How does an antibody grip a surface that mixes acids, bases and exposed backbone? The target here, an acylphosphatase from the Patescibacteria group, presents a helix, an acidic strand and loops bearing arginines. The binder, an antibody Fv, must accommodate these charges and replace the hydrogen bonds it takes from water.

Target sequence: MVQQRLEATISGRVQMVMYRDFVQRYARKLGIAGWVQNNDDGTVTVVAVGDPETLKKFEFQLQKGSVGSRVDDVEASYSETKQAEKFYGFEIRF

Starting binder: VH: QVQLQQPGAELVKPGASVKLSCKASGYNGLFYYFNWVKQRPGQGLEWIGNVLLVNGDTNYNEKFKNKATLTVDTSSSTAYMQLSSLTSDDSAFYYCVRESNKVLHYWGQGTLVTVSA VL: EIVMTQAAPSVPVTPGESVSISCRSSKSLQDSDGDNYLNWFLQRPGQSPQLLIYRASTRFSGVPDRFSGSGSETAFTLRTSRVEAEDVGVYYCMQSLELPLTFGSGTKLELK

Computed backbone of the complex, before any changes:
């Protein structure tokens, strides 16, 4: 099974609205490893590793967002996995 | 940053068709629309329609549904607009615009289409 | 189809002045969540339009903080304080509440 790496920056009203919790819950449901983190400029960064079709479903969920959120954009990039990059489950980073 | 690349100009004859391209670079996500906007020289802006990159779903302004055909090549993040049965009224700048969540974030530099005999 | 009206076709300004540009819609642009789907663009001479403000008052990334948007429902204002030479061009409002997307006719900001 070929894995890919998804990196995304999410903008909008996406902090303090349980967005990172939403992302973690869906990543775990889909079996995706990686992390999500709030940025100082009000955006959120997500890094995820999984198979291409699963990452496509995950990108859709990033656009949808948590109930209290308003997602204005998701700037996503798919790339090859990084040699030294390994994740244990899906974490919220602070 | 997202960049949208469009050819600068197209010279075409009346009655012909032209296919305009718009290639997105910088990010290669799948869940955004390409919008197309017409601007005659020195005039205002008209929305033509949009197309969703992931699956090619389209929405058309009724005014343009028999003039424009919108398609995408998902693997290359490239949108196309074919304009048919060209007349002098179709001479204009045509912009592609990346949209997510009803926000038109990034605009291409436009293609000037000139229809002349 | 929602009609967008920019009553002033041009506004003359002196650099350093504050100016306001108005836009009205024929229908409320507010959705059930209270968001107003009104956007502002600047088209500088010889360039494509660029986004300044979306959702009536949210400044797009990289847009100087001298630009601000206000208003709700059917009446909206774009304000720019301490106008600079690079702010000259045509300002368009646009509604993105429903299709077809529709633009105002534009307001040209000119140095006097």
């Amino acid at each position: 099974m070929v894995q890919q790496r998804l990196e995304a920056t999410i903008s909008g009203r996406v902090q303090m609205v349980m967005y990172r919790d939403f992302v973690q819950r869906y990543a775990r449901k889909l079996g995706i490893a990686g992390w999500v983190q709030n940025n100082d400029d009000g955006t959120v960064t997500v890094v995820a590793v999984g198979d291409p079709e699963t990452l496509k479903k995950f990108e859709f969920q990033l656009q949808k967002g948590s109930v209290g959120s308003r997602v204005d954009d998701v700037e996503a990039s798919y790339s090859e996995t990084k040699q030294a990059e390994k994740f244990y489950g899906f974490e919220i980073r602070f | 940053q997202v960049q949208l690349q469009q050819p600068g100009a197209e010279l075409v004859k009346p009655g012909a068709s032209v296919k305009l391209s718009c290639k997105a670079s910088g990010y290669n996500g799948l869940f955004y629309y390409f919008n197309w906007v017409k601007q005659r020289p020195g005039q205002g802006l008209e929305w033509i329609g949009n197309v969703l990159l992931v699956n090619g779903d389209t929405n058309y302004n009724e005014k343009f549904k028999n003039k424009a055909t919108l398609t995408v090549d998902t693997s290359s993040s490239t949108a196309y607009m074919q304009l048919s049965s060209l007349t002098s009224d179709d001479s204009a700048f045509y912009y592609c615009v990346r949209e997510s969540n009803k926000v038109l974030h990034y605009w291409g530099q436009g293609t000037l289409v000139t229809v002349s005999a | 189809e929602i009609v967008m009206t920019q009553a002033a076709p041009s506004v003359p300004v002196t650099p350093g002045e504050s100016v306001s540009i108005s836009c009205r819609s024929s229908k409320s642009l507010q959705d059930s969540d209270g968001d107003n789907y009104l956007n502002w663009f600047l088209q500088r001479p010889g360039q494509s339009p660029q986004l300044l403000i979306y959702r009536a008052s949210t400044r797009f990334s990289g847009v100087p903080d001298r630009f601000s948007g206000s208003g709700s429902e059917t009446a909206f204002t774009l304000r720019t304080s301490r106008v600079e030479a690079e702010d000259v061009g045509v300002y368009y409002c646009m509604q993105s509440l429903e299709l077809p997307l529709t633009f105002g006719s534009g307001t040209k900001l000119e140095l006097k």

Numbering runs sequentially along each chain. Nothing here has been made or tested: structures and binding effects alike are computed. Each variant is compared with the template, the best design so far.

## Variant 1

Light-chain D35 grazes target R70, while light-chain R55 lies near R70 and forms a salt bridge with target D72. Does binding fall with D to Y at position 35 and R to S at position 55?

Prediction: No, it rises, and this becomes the template. Y35 rests against R70, while S55 has no lasting contact. Aromatic packing and relief of repulsion may outweigh the lost bridge, but the swaps arrive together, so neither gets sole credit.

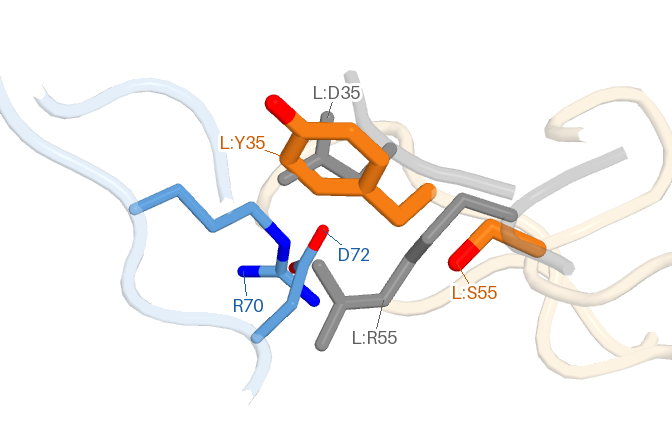
Light-chain D to Y at 35 and R to S at 55 near target R70 and D72, with old side chains gray, new ones orange and the target blue. Each close-up shows one of several predicted models, with close polar atoms joined by dashes; only those that persist from model to model count as bonds in the text.

## Variant 2

Light-chain framework residue Y54 lies against target D72 and hydrogen-bonds to it. Would you expect Y to N at position 54 to help?

Prediction: No, it should hinder binding. N54 only brushes D72, probably for lack of reach. A new bond from heavy-chain H105 to the D72 backbone does not compensate.

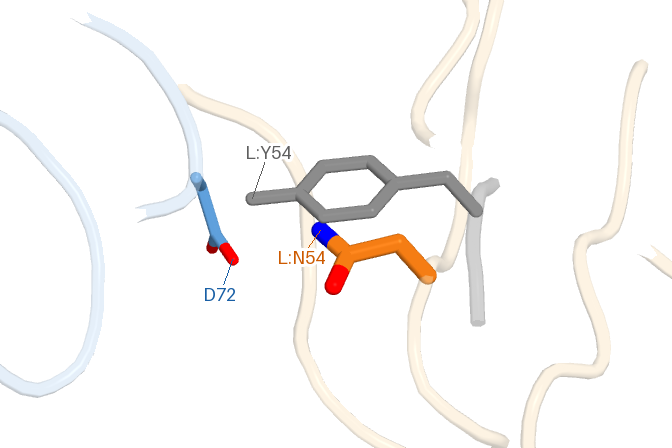
Light-chain Y to N at 54 beside target D72.

## Variant 3

Heavy-chain N101, in CDR-H3, hydrogen-bonds to target Q63 and the backbone of V71 and D72. Good or bad for binding: N to K at position 101?

Prediction: Bad. K101 touches Q63 and D72, but bonds only to the Q63 backbone. A compact amide seems to link helix and strand better than a long, flexible amine.

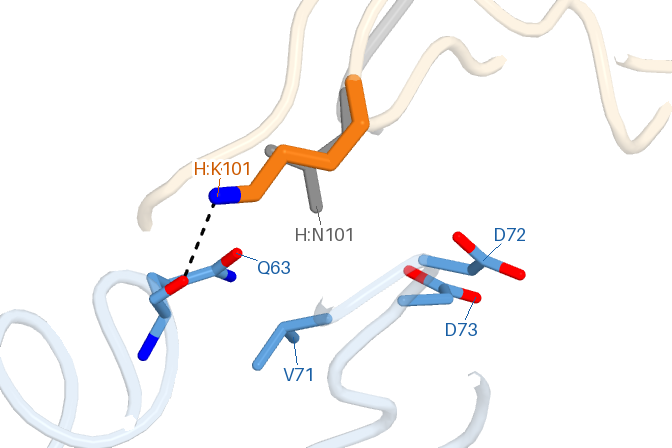
Heavy-chain N to K at 101 among target Q63, V71, D72 and D73.

## Variant 4

Heavy-chain N28 pairs backbones with target A76, touches S77 and Y78, and bonds to the Y78 backbone. Heavy-chain H105 leans on target D73. With N to I at position 28 and H to F at position 105, is binding kept, gained or lost?

Prediction: Some is likely lost. I28 keeps only the A76 bond, and F105 has no stable contact. Removing polar groups may be costly, though either swap could be responsible.

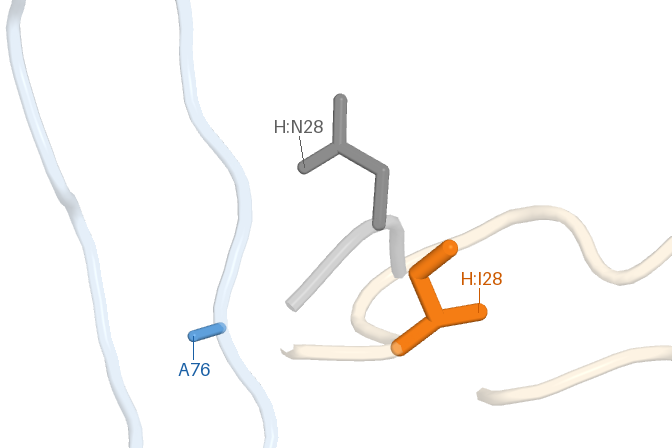
Heavy-chain N to I at 28 near target A76, with the old binder laid onto the new pose.

## Variant 5

Heavy-chain Y32, in CDR-H1, has no persistent target contact. How would binding shift with Y to F at position 32?

Prediction: It would probably strengthen, making this the template. F32 also stays off the target. However, heavy-chain Y27 gains contact with target E7 and S77 and a backbone bond to A76, while N28 releases S77 and Y78. Removing the hydroxyl may let the loop settle differently.

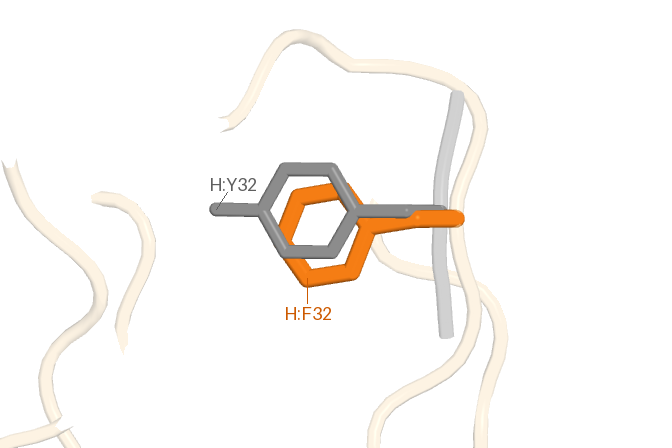
Heavy-chain Y to F at 32, with no target residue close enough to draw.

## Variant 6

Heavy-chain F31 nestles against K56, E59, F60 and Q63 on the target helix. Is F to L at position 31 better, worse or a tie?

Prediction: Far worse. No reliable bound arrangement emerges. Leucine is still hydrophobic, but probably cannot cover this patch as a broad, flat ring does.

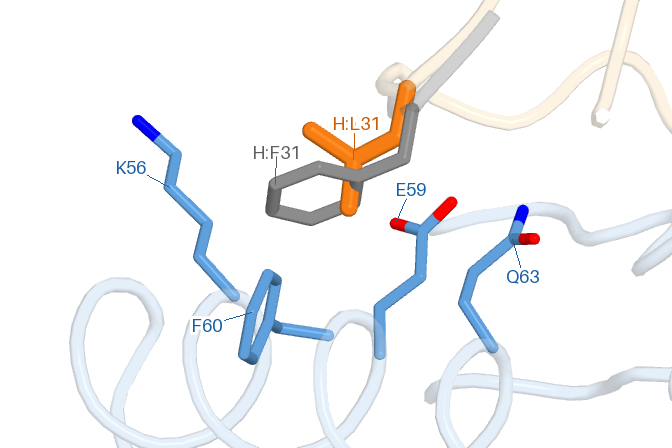
Heavy-chain F to L at 31 against target K56, E59, F60 and Q63.

## Variant 7

Heavy-chain G29 makes a backbone hydrogen bond with target A76. Does binding drop after G to L at position 29?

Prediction: Yes, sharply, and the binder's placement becomes uncertain. This close approach may leave no room for a side chain, or require backbone angles that suit glycine.

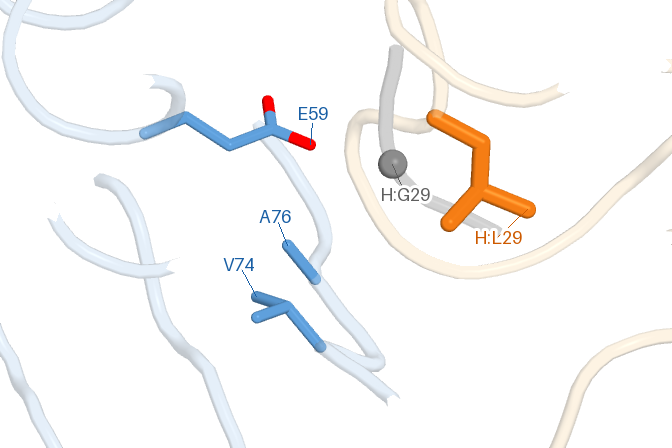
Heavy-chain G to L at 29, laid onto the earlier pose near target E59, V74 and A76.

## Variant 8

Heavy-chain L30 touches target K56 and Y78, and its backbone bonds to E59. Should L to P at position 30 help?

Prediction: No, it should hinder binding severely. No dependable pose is found. Proline lacks a backbone NH and restricts the loop, so it plausibly disrupts both the bond and the packing.

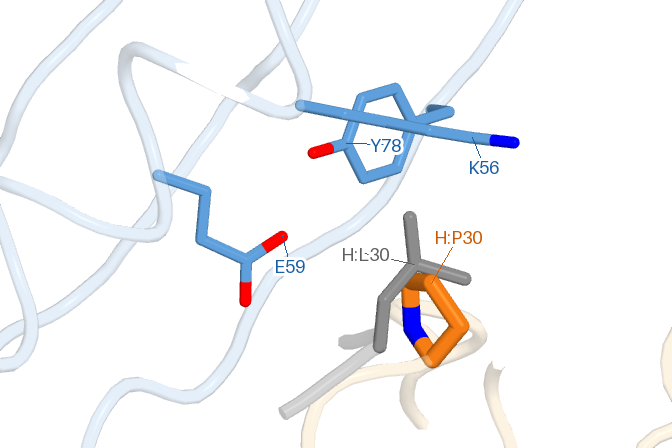
Heavy-chain L to P at 30 near target K56, E59 and Y78.

## Variant 9

Heavy-chain S100 sits against target D73 and hydrogen-bonds to it. Is S to E at position 100 good or bad?

Prediction: Very bad, with no convincing docked structure. Glutamate likely crowds the site and brings negative charge against an acid.

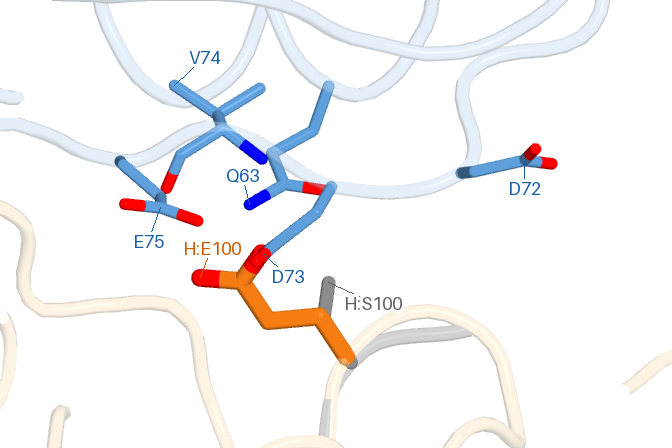
Heavy-chain S to E at 100, laid onto the earlier pose near target Q63 and D72 through E75.

## Variant 10

Heavy-chain V103, in CDR-H3, makes no regular contact with the target. Does V to I at position 103 keep, gain or lose binding?

Prediction: A gain is likely, and this becomes the template. I103 reaches target D72. The extra carbon apparently fills a gap, a reminder that even charged residues offer packing surface.

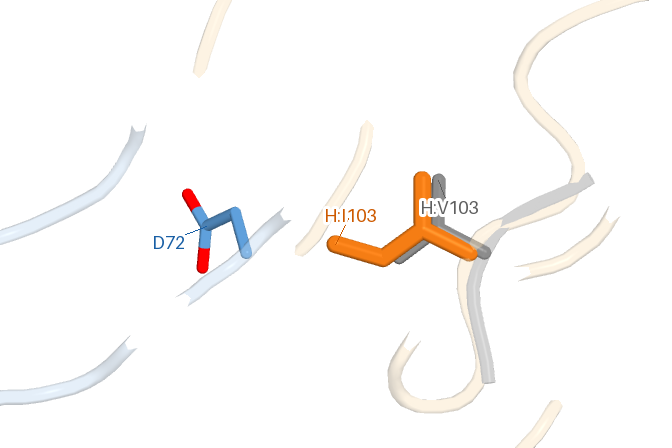
Heavy-chain V to I at 103 beside target D72.

## Variant 11

Light-chain Y35, in CDR-L1, now hydrogen-bonds to target R13 as well as resting on R70. How would binding respond to Y to D at position 35?

Prediction: It would likely weaken greatly. D35 holds neither arginine despite its opposite charge. Tyrosine's reach and ring seem to matter more, supporting its contribution to the first variant.

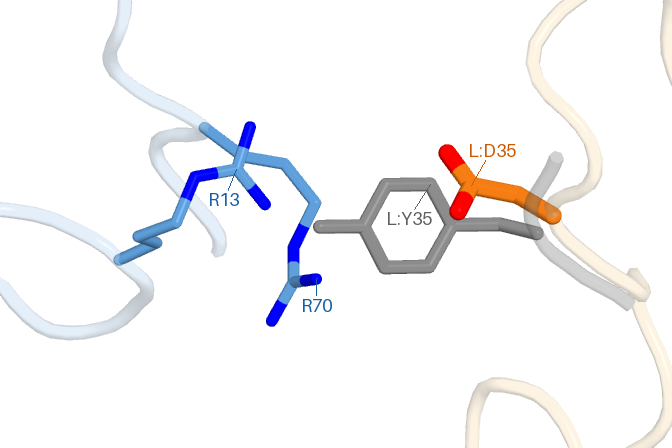
Light-chain Y to D at 35 near target R13 and R70.

## Variant 12

Heavy-chain S100 still touches and bonds to target D73. How would you tag S to N at position 100: better, worse or tie?

Prediction: Worse. N100 keeps D73 and adds a bond to target Q63, but heavy-chain Y27 loses E7, S77 and its backbone bond to A76. Even a neutral enlargement may nudge the binder out of position.

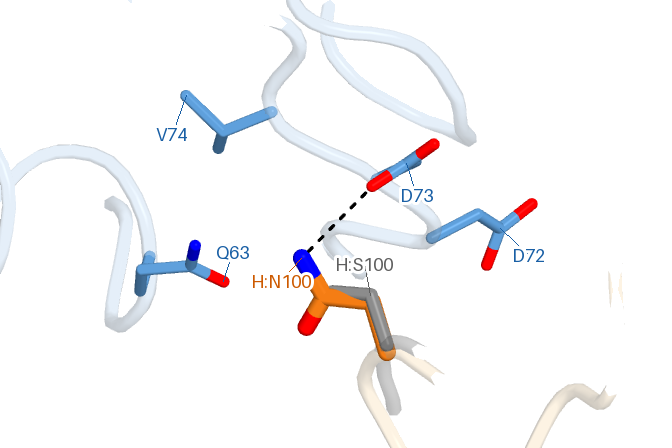
Heavy-chain S to N at 100 among target Q63, D72, D73 and V74.

## Variant 13

Heavy-chain F31 covers the target helix, and heavy-chain N101 bonds to target Q63, V71 and D72. Does binding decline with F to L at position 31 plus N to I at position 101?

Prediction: Yes, steeply. L31 retains E59, F60 and Q63 but misses K56, while I101 touches Q63 and V71 without hydrogen bonds. Since L31 alone is already very damaging, the share due to I101 is unclear.

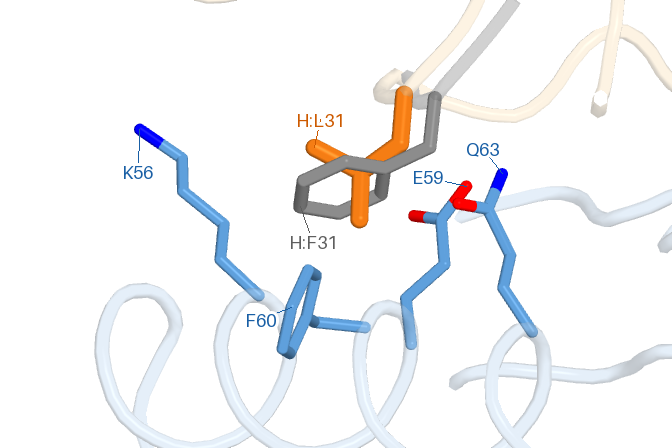
Heavy-chain F to L at 31 in the double variant, against target K56, E59, F60 and Q63.

## Variant 14

Heavy-chain N28 now meets the target only through its backbone bond with A76. Would you expect N to D at position 28 to help?

Prediction: No, it should hurt greatly. D28 keeps that bond, so the contacts do not explain the loss. Negative charge near an acidic strand is one possibility.

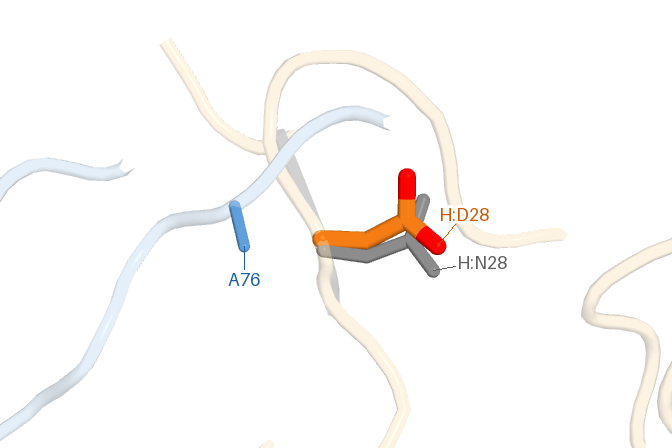
Heavy-chain N to D at 28 beside target A76.

## Variant 15

Heavy-chain G29 bonds to the backbone of target A76, and heavy-chain S100 to target D73. Good or bad: G to E at position 29 with S to P at position 100?

Prediction: Very bad, leaving the pose unresolved. Glutamate may crowd the glycine site, and proline cannot donate serine's hydrogen bond. Their effects cannot be separated.

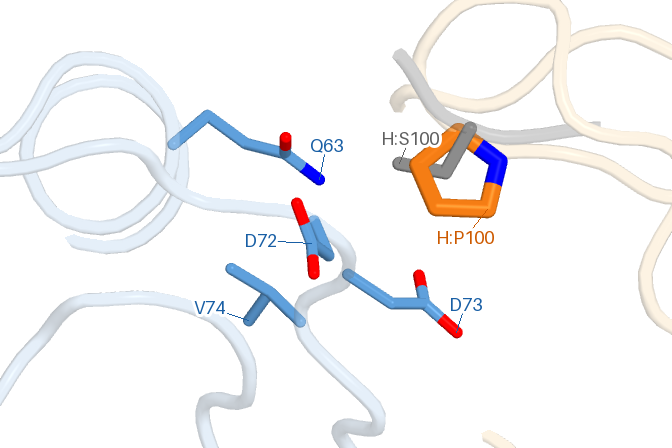
Heavy-chain S to P at 100, laid onto the earlier pose near target Q63, D72, D73 and V74.

## Variant 16

Light-chain S55, in CDR-L2, just skims target R70. Will S to V at position 55 keep, gain or lose binding?

Prediction: A large loss is likely. V55 skims R70 too, while heavy-chain N101 loses its bond to the target's D72 backbone. So small a change in contacts hardly explains the drop, though branching might disturb the loop.

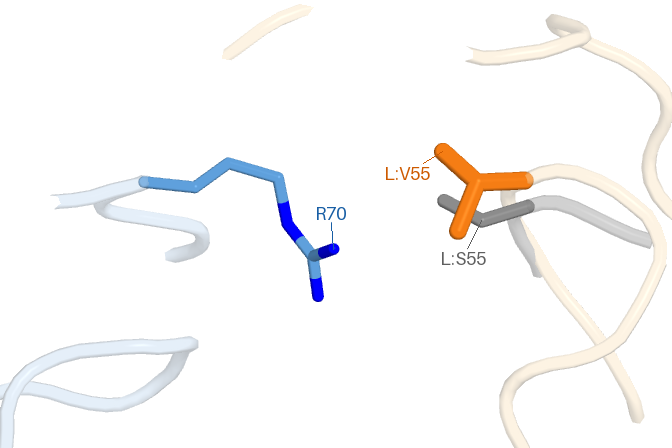
Light-chain S to V at 55 near target R70.

## What this target wants

The best design is variant 10, carrying light-chain Y35 and S55 and heavy-chain F32 and I103. It has a confidently modelled interface and is predicted to bind far better than the start.

Final binder: VH: QVQLQQPGAELVKPGASVKLSCKASGYNGLFFYFNWVKQRPGQGLEWIGNVLLVNGDTNYNEKFKNKATLTVDTSSSTAYMQLSSLTSDDSAFYYCVRESNKILHYWGQGTLVTVSA VL: EIVMTQAAPSVPVTPGESVSISCRSSKSLQDSDGYNYLNWFLQRPGQSPQLLIYSASTRFSGVPDRFSGSGSETAFTLRTSRVEAEDVGVYYCMQSLELPLTFGSGTKLELK

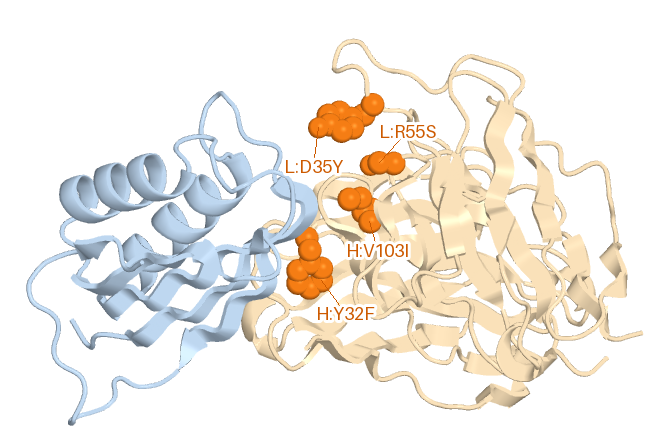
The final complex, with the target pale blue, the binder pale orange and changed side chains as orange spheres.

In heavy-chain CDR-H1, the predictions favor backbone pairing with target A76 through Y27, neutral N28 and tiny G29. Hydrophobic L30 and aromatic F31 cover the helix, with F32 apparently helping indirectly.

In heavy-chain CDR-H3, they favor small S100 at target D73, the N101 amide between helix and strand, and I103 against D72. Heavy-chain R98 pairs with D73 and Y106 bonds to E75, though neither is varied. In the light chain, they favor tyrosines at 35, for the target's arginines, and at 54, for D72, with serine at 55.

The predictions argue against acids at heavy-chain 28 and 100 or light-chain 35, bulk at heavy-chain 29 and 100, proline at heavy-chain 30, valine at light-chain 55, and shrinking the aromatic rings that meet the target.